Mutations in an antibody Fv against a Chitinophagaceae protein

The target was a carboxypeptidase-like regulatory domain-containing protein from a Chitinophagaceae bacterium, with this sequence: MRKFVLITGLLLSGYIVHAQTYYAVMVLDAKDGSPITGATIKIKSTGVILVTSQSGNAVVQASPTDSLHIQSKGYKDREISLVNQSQAISIVMVSAPKIVASKPKKKKH

The starting antibody Fv had these heavy and light variable domains: VH: QVQLQQSGAELVKPGASVKISCKASGYTFTRSRMNWVKQRPGKGLEWIGQIYTSSGKTNYNGKFKGKATLTADKSSSTAYMQFSSLTSEDSAVYFCARQDFYNAGQFVYWGQGTTLTVSS VL: DIQMTQTTSSLSASLGDRVSISCRASQDLLFMLNWYQQKPDGTVKLLIHYASNLQSGVPSRFSGSGFGTDYSLTITNLEQEDIATYFCQQSYDDPWTFGAGTKLEIK

This is the structural model for those sequences.
């Protein structure tokens, strides 16, 4: 019933390569919808880090089974699963409690 | 039924100032960005800038910085664009366009346009 | 600034035809490209966002495709109401820039 699945499943799981695709990620302030410049986006499976532009954008090449960890000074961290996400993703960041000293972003203009 | 109603056509002389209005209805005015776009025949469309109607923050195309001033009045749900030191190059149709709060650079709803003619 | 090129300024087709309108960017947009329709009365609406995503309320005979620098808008089963000028616009980086437009006429 499952004998061949045991051996095949274990060996194949070590060699499964997930297709990569591109994601346009926009990181925005929850309060006023302004772009967050210099936010870091970490691809969890690989540890690759991307940084948002002055327009709040980054292009992420990742497996659709991956997750992203988003950080920016003055904001609560966010983790987003890419499962069932469109290739265009808006990530809204909520300000961290105020005792954090640094102002989070410069605006591009 | 989102609507953006712009003020009427303007005929002005070079060197004058003009203020074009865009009154919003059918949505929460403060949960969007209002954009302004210039259309000249044969020149296509040019993005002038945007205003975050919640905060009053602005972002201008460098070509229009110092030329156009964007403001918003939350109490009347109205966005404004003011030009100063007008020249014949400013003759165009000007649109206001609503951008979804969480999407940059996508202009979902447009006003009907305001024709500005700068004539000596 | 990112230059957007629509090399075809006007295009003539018959009712029921399939037409495609091209747009090229001066740099990679990665799919961050929108399409607008401007009717003869000046009315503008968003048709397609991010290359291929149809806006709510837009007929399914409209579709978009492309990645990188080359994009197209396709209209199938052309109808009289499709007489308009079609603009591409990049949303990759500000300033947001537009193509010069392609005017579609029904013969």
């Amino acid at each position: 019933m499952r004998k061949f699945v045991l051996i095949t499943g274990l060996l194949l799981s070590g060699y499964i390569v997930h297709a990569q695709t591109y994601y346009a990620v926009m990181v925005l302030d929850a309060k006023d919808g302004s772009p967050i410049t210099g936010a870091t986006i970490k691809i969890k499976s690989t540890g690759v880090i991307l940084v948002t532009s002055q327009s709040g954008n980054a292009v992420v090449q990742a497996s659709p089974t991956d997750s992203l960890h988003i950080q920016s000074k003055g904001y609560k961290d966010r983790e987003i699963s890419l499962v069932n996400q469109s290739q265009a993703i808006s990530i809204v960041m909520v300000s961290a409690p105020k005792i954090v000293a640094s102002k989070p972003k410069k605006k591009k203009h | 039924q989102v609507q953006l109603q712009q003020s009427g056509a303007e005929l002005v002389k070079p060197g004058a100032s003009v203020k074009i209005s865009c009154k919003a209805s059918g949505y929460t005015f403060t949960r969007s960005r209002m954009n302004w776009v210039k259309q000249r025949p044969g020149k296509g469309l040019e993005w002038i800038g945007q205003i975050y109607t919640s905060s009053g923050k602005t972002n201008y195309n460098g070509k229009f910085k110092g030329k156009a001033t964007l403001t918003a009045d939350k109490s009347s749900s109205t966005a404004y664009m003011q030009f100063s030191s007008l020249t014949s190059e400013d003759s165009a149709v000007y649109f206001c366009a609503r951008q979804d709060f969480y999407n940059a650079g996508q202009f979902v709803y447009w006003g009907q346009g305001t024709t500005l003619t700068v004539s000596s | 600034d990112i230059q957007m090129t629509q090399t075809t300024s006007s295009l003539s087709a018959s009712l029921g035809d399939r037409v495609s309108i091209s747009c090229r960017a001066s740099q990679d947009l990665l799919f961050m490209l929108n399409w607008y329709q401007q009717k003869p009365d000046g009315t503008v609406k968003l048709l397609i966002h991010y290359a291929s995503n149809l806006q709510s309320g837009v007929p399914s005979r409209f579709s978009g495709s492309g990645f990188g620098t080359d994009y197209s808008l396709t209209i199938t089963n052309l109808e009289q109401e499709d007489i308009a000028t079609y603009f591409c616009q990049q949303s990759y980086d500000d300033p947001w820039t537009f193509g010069a437009g392609t005017k579609l006429e029904i013969k």

The site comprised target strand residues Y22 to M26, L28, D29, N57, V59, A88 to S90 and V92, and loop residues A30 to S34, S55 and Q87. Antibody residues carry H: for the heavy chain or L: for the light chain, target residues have no prefix, and numbering is sequential along each chain. All structures, and all verdicts on whether binding rose, fell or held, came from computation rather than experiment. The starting design, the first lead, could not be placed reliably on the target.

Round 1 mutated F to K at position H:101, in CDR-H3, and was predicted to be neutral. Neither the aromatic ring nor the charged side chain gave a dependable model of the complex, so there were no contacts to compare. The starting design stayed the current lead.

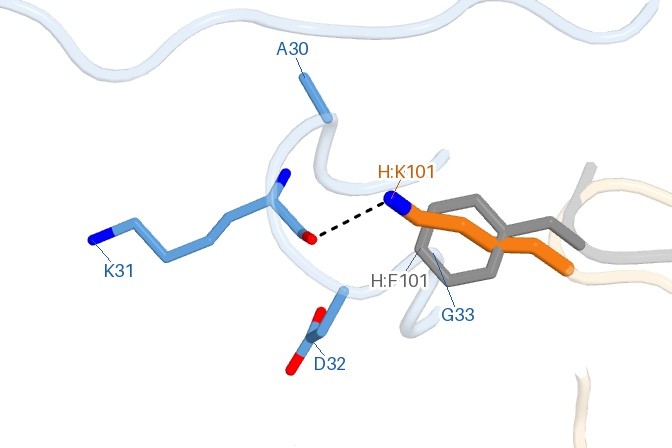
F to K at H:101 near target A30, K31, D32 and G33, with the old side chain gray, the new one orange and target residues blue. Only one of the repeated predictions is pictured each time, with dashes for its possible hydrogen bonds; the text follows the consensus of the predictions, so the two can differ.

In round 2, S to T at position L:91, in CDR-L3, left computed binding about the same. The added methyl group did nothing to settle the antibody's placement, and the mutation was dropped.

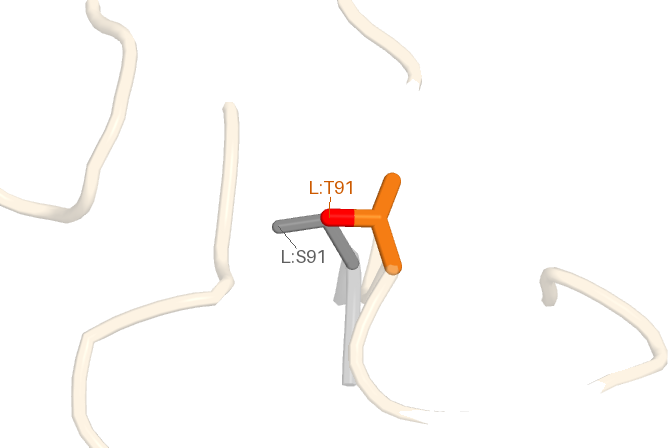
S to T at L:91, with no target residue near enough to be drawn.

Round 3 changed G to F at position H:105, in CDR-H3, and predicted affinity was higher. A well-defined complex emerged, with the new ring lying against A24, V25, M26 and A88. Glycine has no side chain to offer these nonpolar strand residues, so the phenylalanine probably supplied a missing hydrophobic anchor. This design became the current lead.

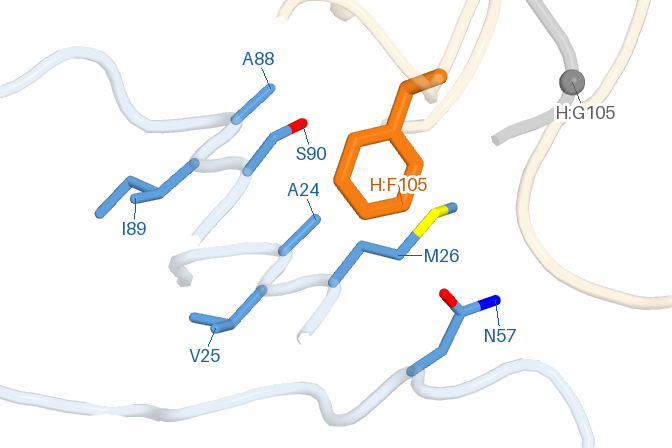
G to F at H:105 near target A24, V25, M26 and A88, with the old binder laid onto the new pose.

R to Y at position H:33, in CDR-H1, ranked far worse in round 4. The arginine had only grazed M26, L28, G33 and P35, yet with tyrosine the complex was no longer modelled reliably. Such faint contacts did not explain so large a loss. The current lead kept its arginine.

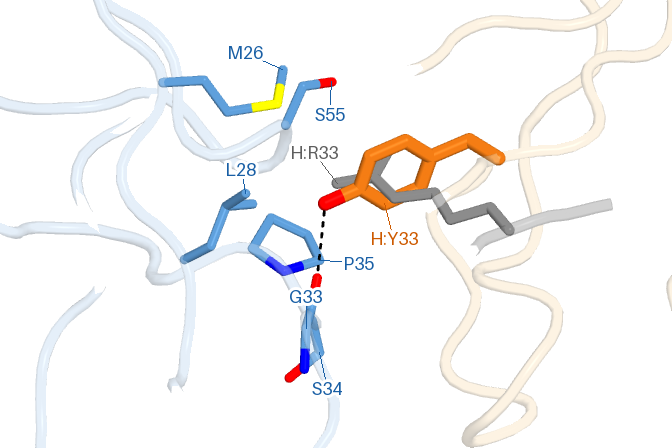
R to Y at H:33 near target M26, L28, G33 and P35.

Round 5 combined Y to F at position H:52, F to L at position H:101 and L to H at position L:30, and computed binding went up. In CDR-H2, H:F52 lay against G33, S34 and P35, as the tyrosine had. In CDR-L1, L:H30 preserved the leucine's contact with V59. The clearest change was at H:101, where phenylalanine had rested on loop residues D32 and G33 and leucine instead met L28 and V92, natural partners for an aliphatic side chain. The backbone of L:Y92 also gained a hydrogen bond to N57. No single mutation could be credited, and all three passed into the current lead.

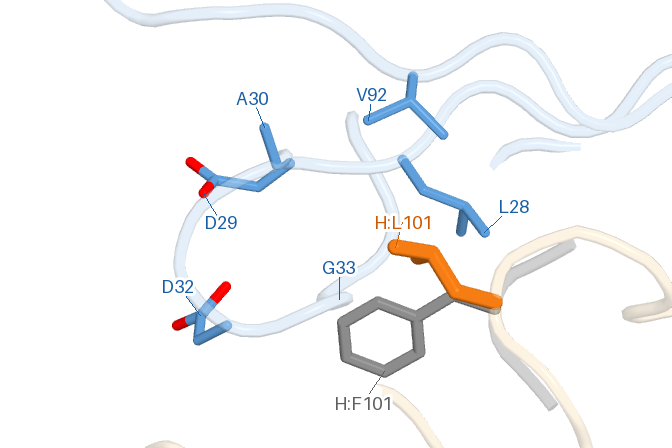
F to L at H:101 near target L28, D32, G33 and V92.

In round 6, Y to R at position L:50, in CDR-L2, was predicted to be strongly deleterious. The tyrosine had hydrogen-bonded to the backbone of Y22 and covered A24, Q87 and A88, whereas arginine retained only the contact with Q87. The antibody shifted, bringing L:H30 against Y22 and L:Y92 against V59, but separating H:F52 from G33, and both H:L101 and H:Y102 from V92. A flexible, charged side chain seemed a poor substitute for a flat ring over two alanines. The mutation was discarded.

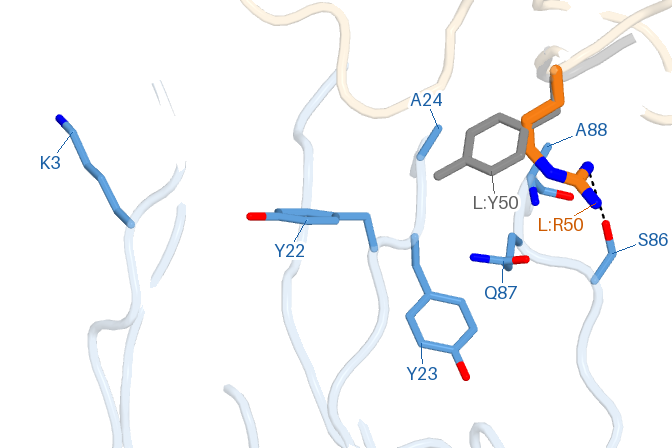
Y to R at L:50 near target Y22, A24, Q87 and A88.

Round 7 tried R to Y at position H:33 again, and predicted affinity was much higher. In place of the arginine's glancing contacts, the tyrosine sat against G33 and hydrogen-bonded to its backbone, which glycine leaves accessible. H:F52 moved from S34 and P35 to K31 and D32, H:K57 came up against D32, and H:A104 lost contact with M26. The backgrounds of rounds 4 and 7 differed only by the three mutations of round 5, so the reversal depended on one or more of them. Perhaps they let the tyrosine settle against the target loop. This variant took over as the current lead.

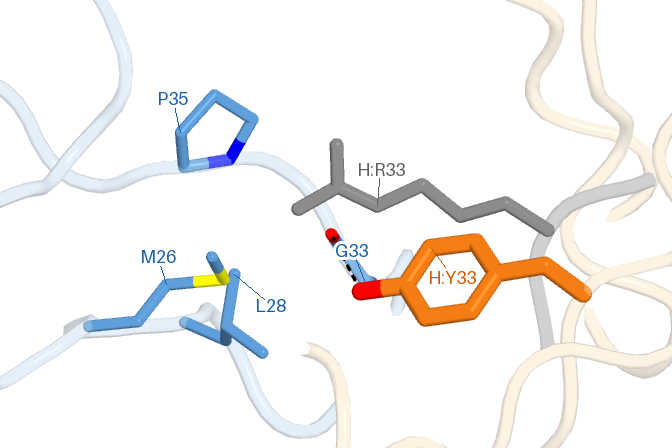
R to Y at H:33 near target M26, L28, G33 and P35.

For Y to L at position L:92, in CDR-L3, the predicted effect in round 8 was negative. The hydrogen bond to N57 survived, as it used the antibody's backbone. The losses lay elsewhere: L:Y50 left A24, and the backbone of L:D94 gave up its hydrogen bond to S55. The ring may therefore have helped position the light-chain loops, and the current lead retained it.

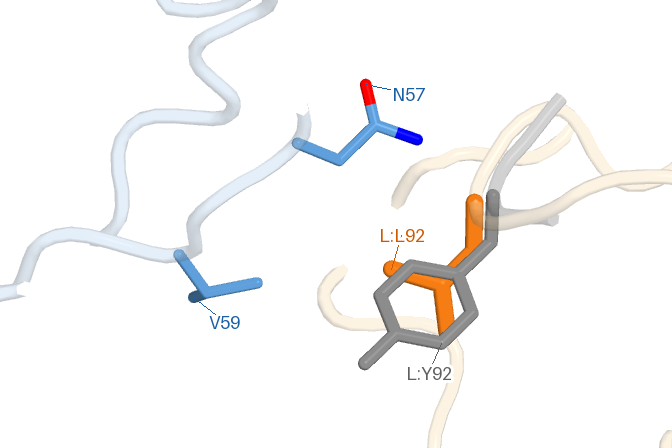
Y to L at L:92 near target N57 and V59.

Round 9 mutated F to R at position L:31, in CDR-L1, with little change in computed binding. The phenylalanine had only brushed Y22, and the arginine found no consistent partner. This peripheral position apparently contributed little, and the current lead was unchanged.

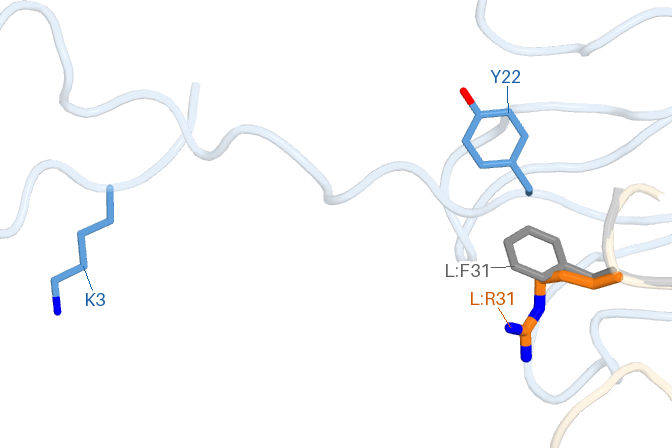
F to R at L:31 near target K3 and Y22.

With L to S at position H:101 in round 10, computed binding went down sharply. Leucine had rested on L28 and V92, but the serine variant had no dependable placement. A small polar side chain presumably could not cover that hydrophobic pair. The indifference to lysine in round 1 was consistent with this, since that background had no settled interface to lose. H:L101 stayed.

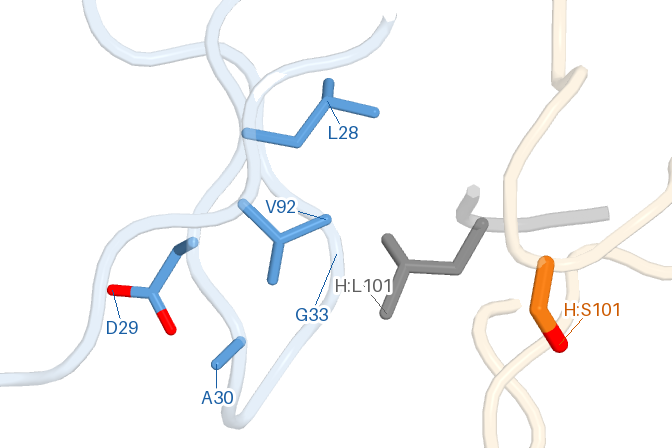
L to S at H:101 near target L28 and V92, with the variant laid onto the earlier design's pose.

D to H at position L:93, in CDR-L3, was predicted to be neutral in round 11. The aspartate's hydrogen bond to S55 gave way to a marginal contact from histidine, which suggested that this bond was dispensable. The mutation was not carried forward.

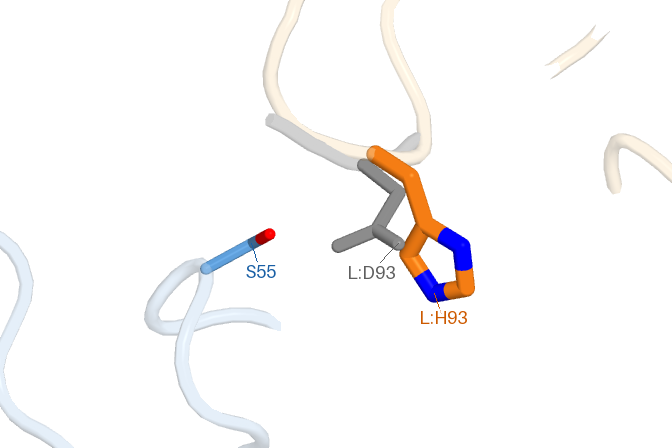
D to H at L:93 near target S55.

Round 12 changed S to Q at position L:91 and ranked worse than the current lead. Both side chains made only slight contact with M26 and N57, so the contacts left the drop unexplained. Serine was kept.

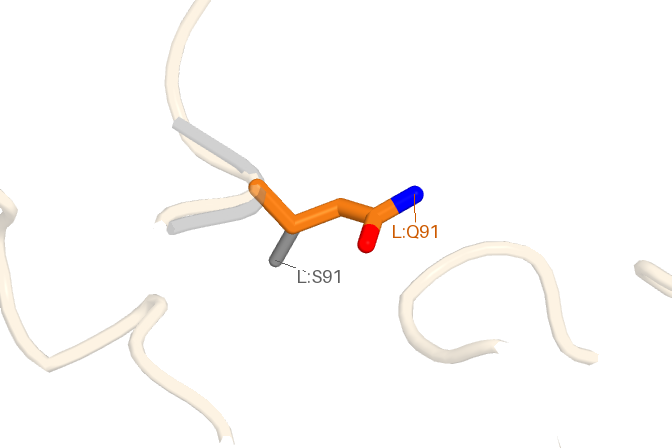
S to Q at L:91, with no target residue near enough to be drawn.

Round 13 brought together F to W at position H:52, S to T at position H:54 and Y to K at position L:50, and the predicted effect was strongly negative. In the current lead, H:F52 lay along K31, D32 and G33, H:S54 skimmed K31, and L:Y50 covered A24, Q87 and A88 while hydrogen-bonding to the Q87 backbone. The variant could not be placed reliably. Putting a positive charge in place of the L:50 ring echoed round 6, but the bulkier CDR-H2 residues could also have been responsible. None of the three was adopted.

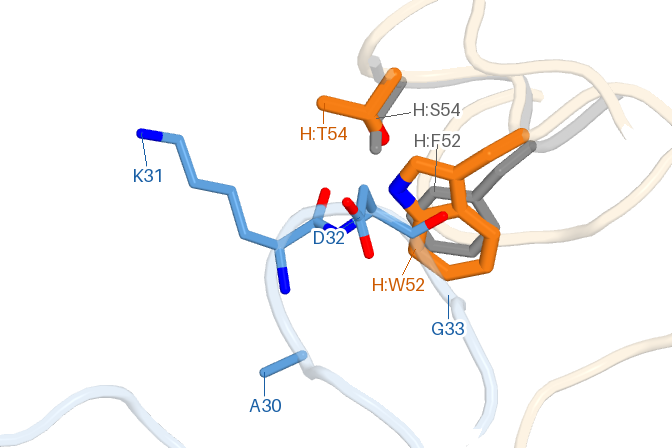
F to W at H:52 and S to T at H:54 near target K31, D32 and G33, with the variant laid onto the earlier design's pose.

In round 14, F to S at position H:105 made predicted affinity much lower. The ring had spanned A24, V25, M26, A88 and I89, and without it the model lost its defined arrangement. Like the original glycine, serine probably offered too little nonpolar surface for this patch. The current lead kept H:F105.

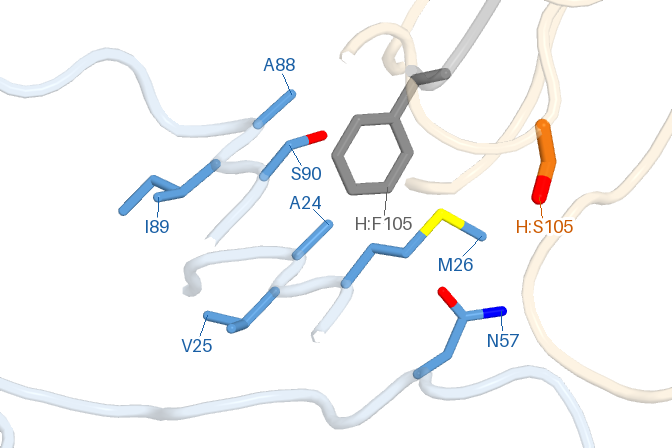
F to S at H:105 near target A24, V25, M26, A88 and I89.

Round 15 combined F to M at position H:105, S to T at position L:91 and D to S at position L:93, and ranked far worse. No reliable complex remained to replace the ring's hydrophobic contacts, the light touch of L:S91 on M26 and N57, or the hydrogen bond from L:D93 to S55. Since L:93 had tolerated histidine, and flexible methionine lacks a broad flat face, H:105 was a plausible culprit. The mutations were not separated, however, and threonine at L:91 had been neutral only in a design without a defined interface. All three were dropped.

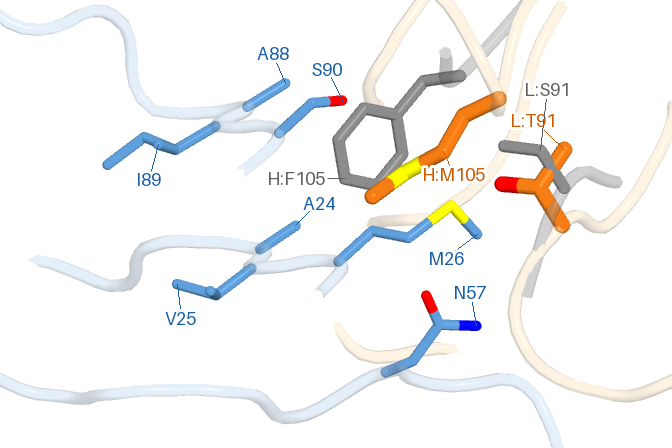
F to M at H:105 and S to T at L:91, shown with target A24, V25, M26, N57, A88 and I89.

The best design overall came from round 7, carrying H:Y33, H:F52, H:L101, H:F105 and L:H30. It ranked far better than the start and had a confidently predicted interface. Its sequence was: VH: QVQLQQSGAELVKPGASVKISCKASGYTFTRSYMNWVKQRPGKGLEWIGQIFTSSGKTNYNGKFKGKATLTADKSSSTAYMQFSSLTSEDSAVYFCARQDLYNAFQFVYWGQGTTLTVSS VL: DIQMTQTTSSLSASLGDRVSISCRASQDLHFMLNWYQQKPDGTVKLLIHYASNLQSGVPSRFSGSGFGTDYSLTITNLEQEDIATYFCQQSYDDPWTFGAGTKLEIK

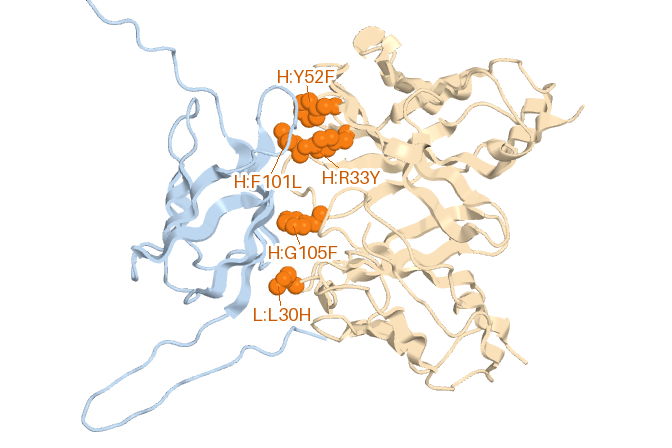
The whole final complex, with the target pale blue, the binder pale orange and side chains that differ from the start as orange spheres.

For this target, the predictions favored nonpolar side chains over the strands: phenylalanine at H:105 on A24, V25, M26, A88 and I89, leucine at H:101 on L28 and V92, and tyrosine at L:50 on A24, Q87 and A88. At the target loop they favored tyrosine at H:33, bonded to the G33 backbone, but only with the round 5 mutations present, including H:F52 alongside it. A salt bridge from H:K57 to D32 and backbone hydrogen bonds from H:A104 to S90, L:Y92 to N57 and L:D94 to S55 supplied further polar contacts in the model. L:31 and L:93 each tolerated a substitution. The predictions argued against small polar residues at H:101 or H:105, a positive charge at L:50, leucine in place of the L:92 ring, and glutamine at L:91.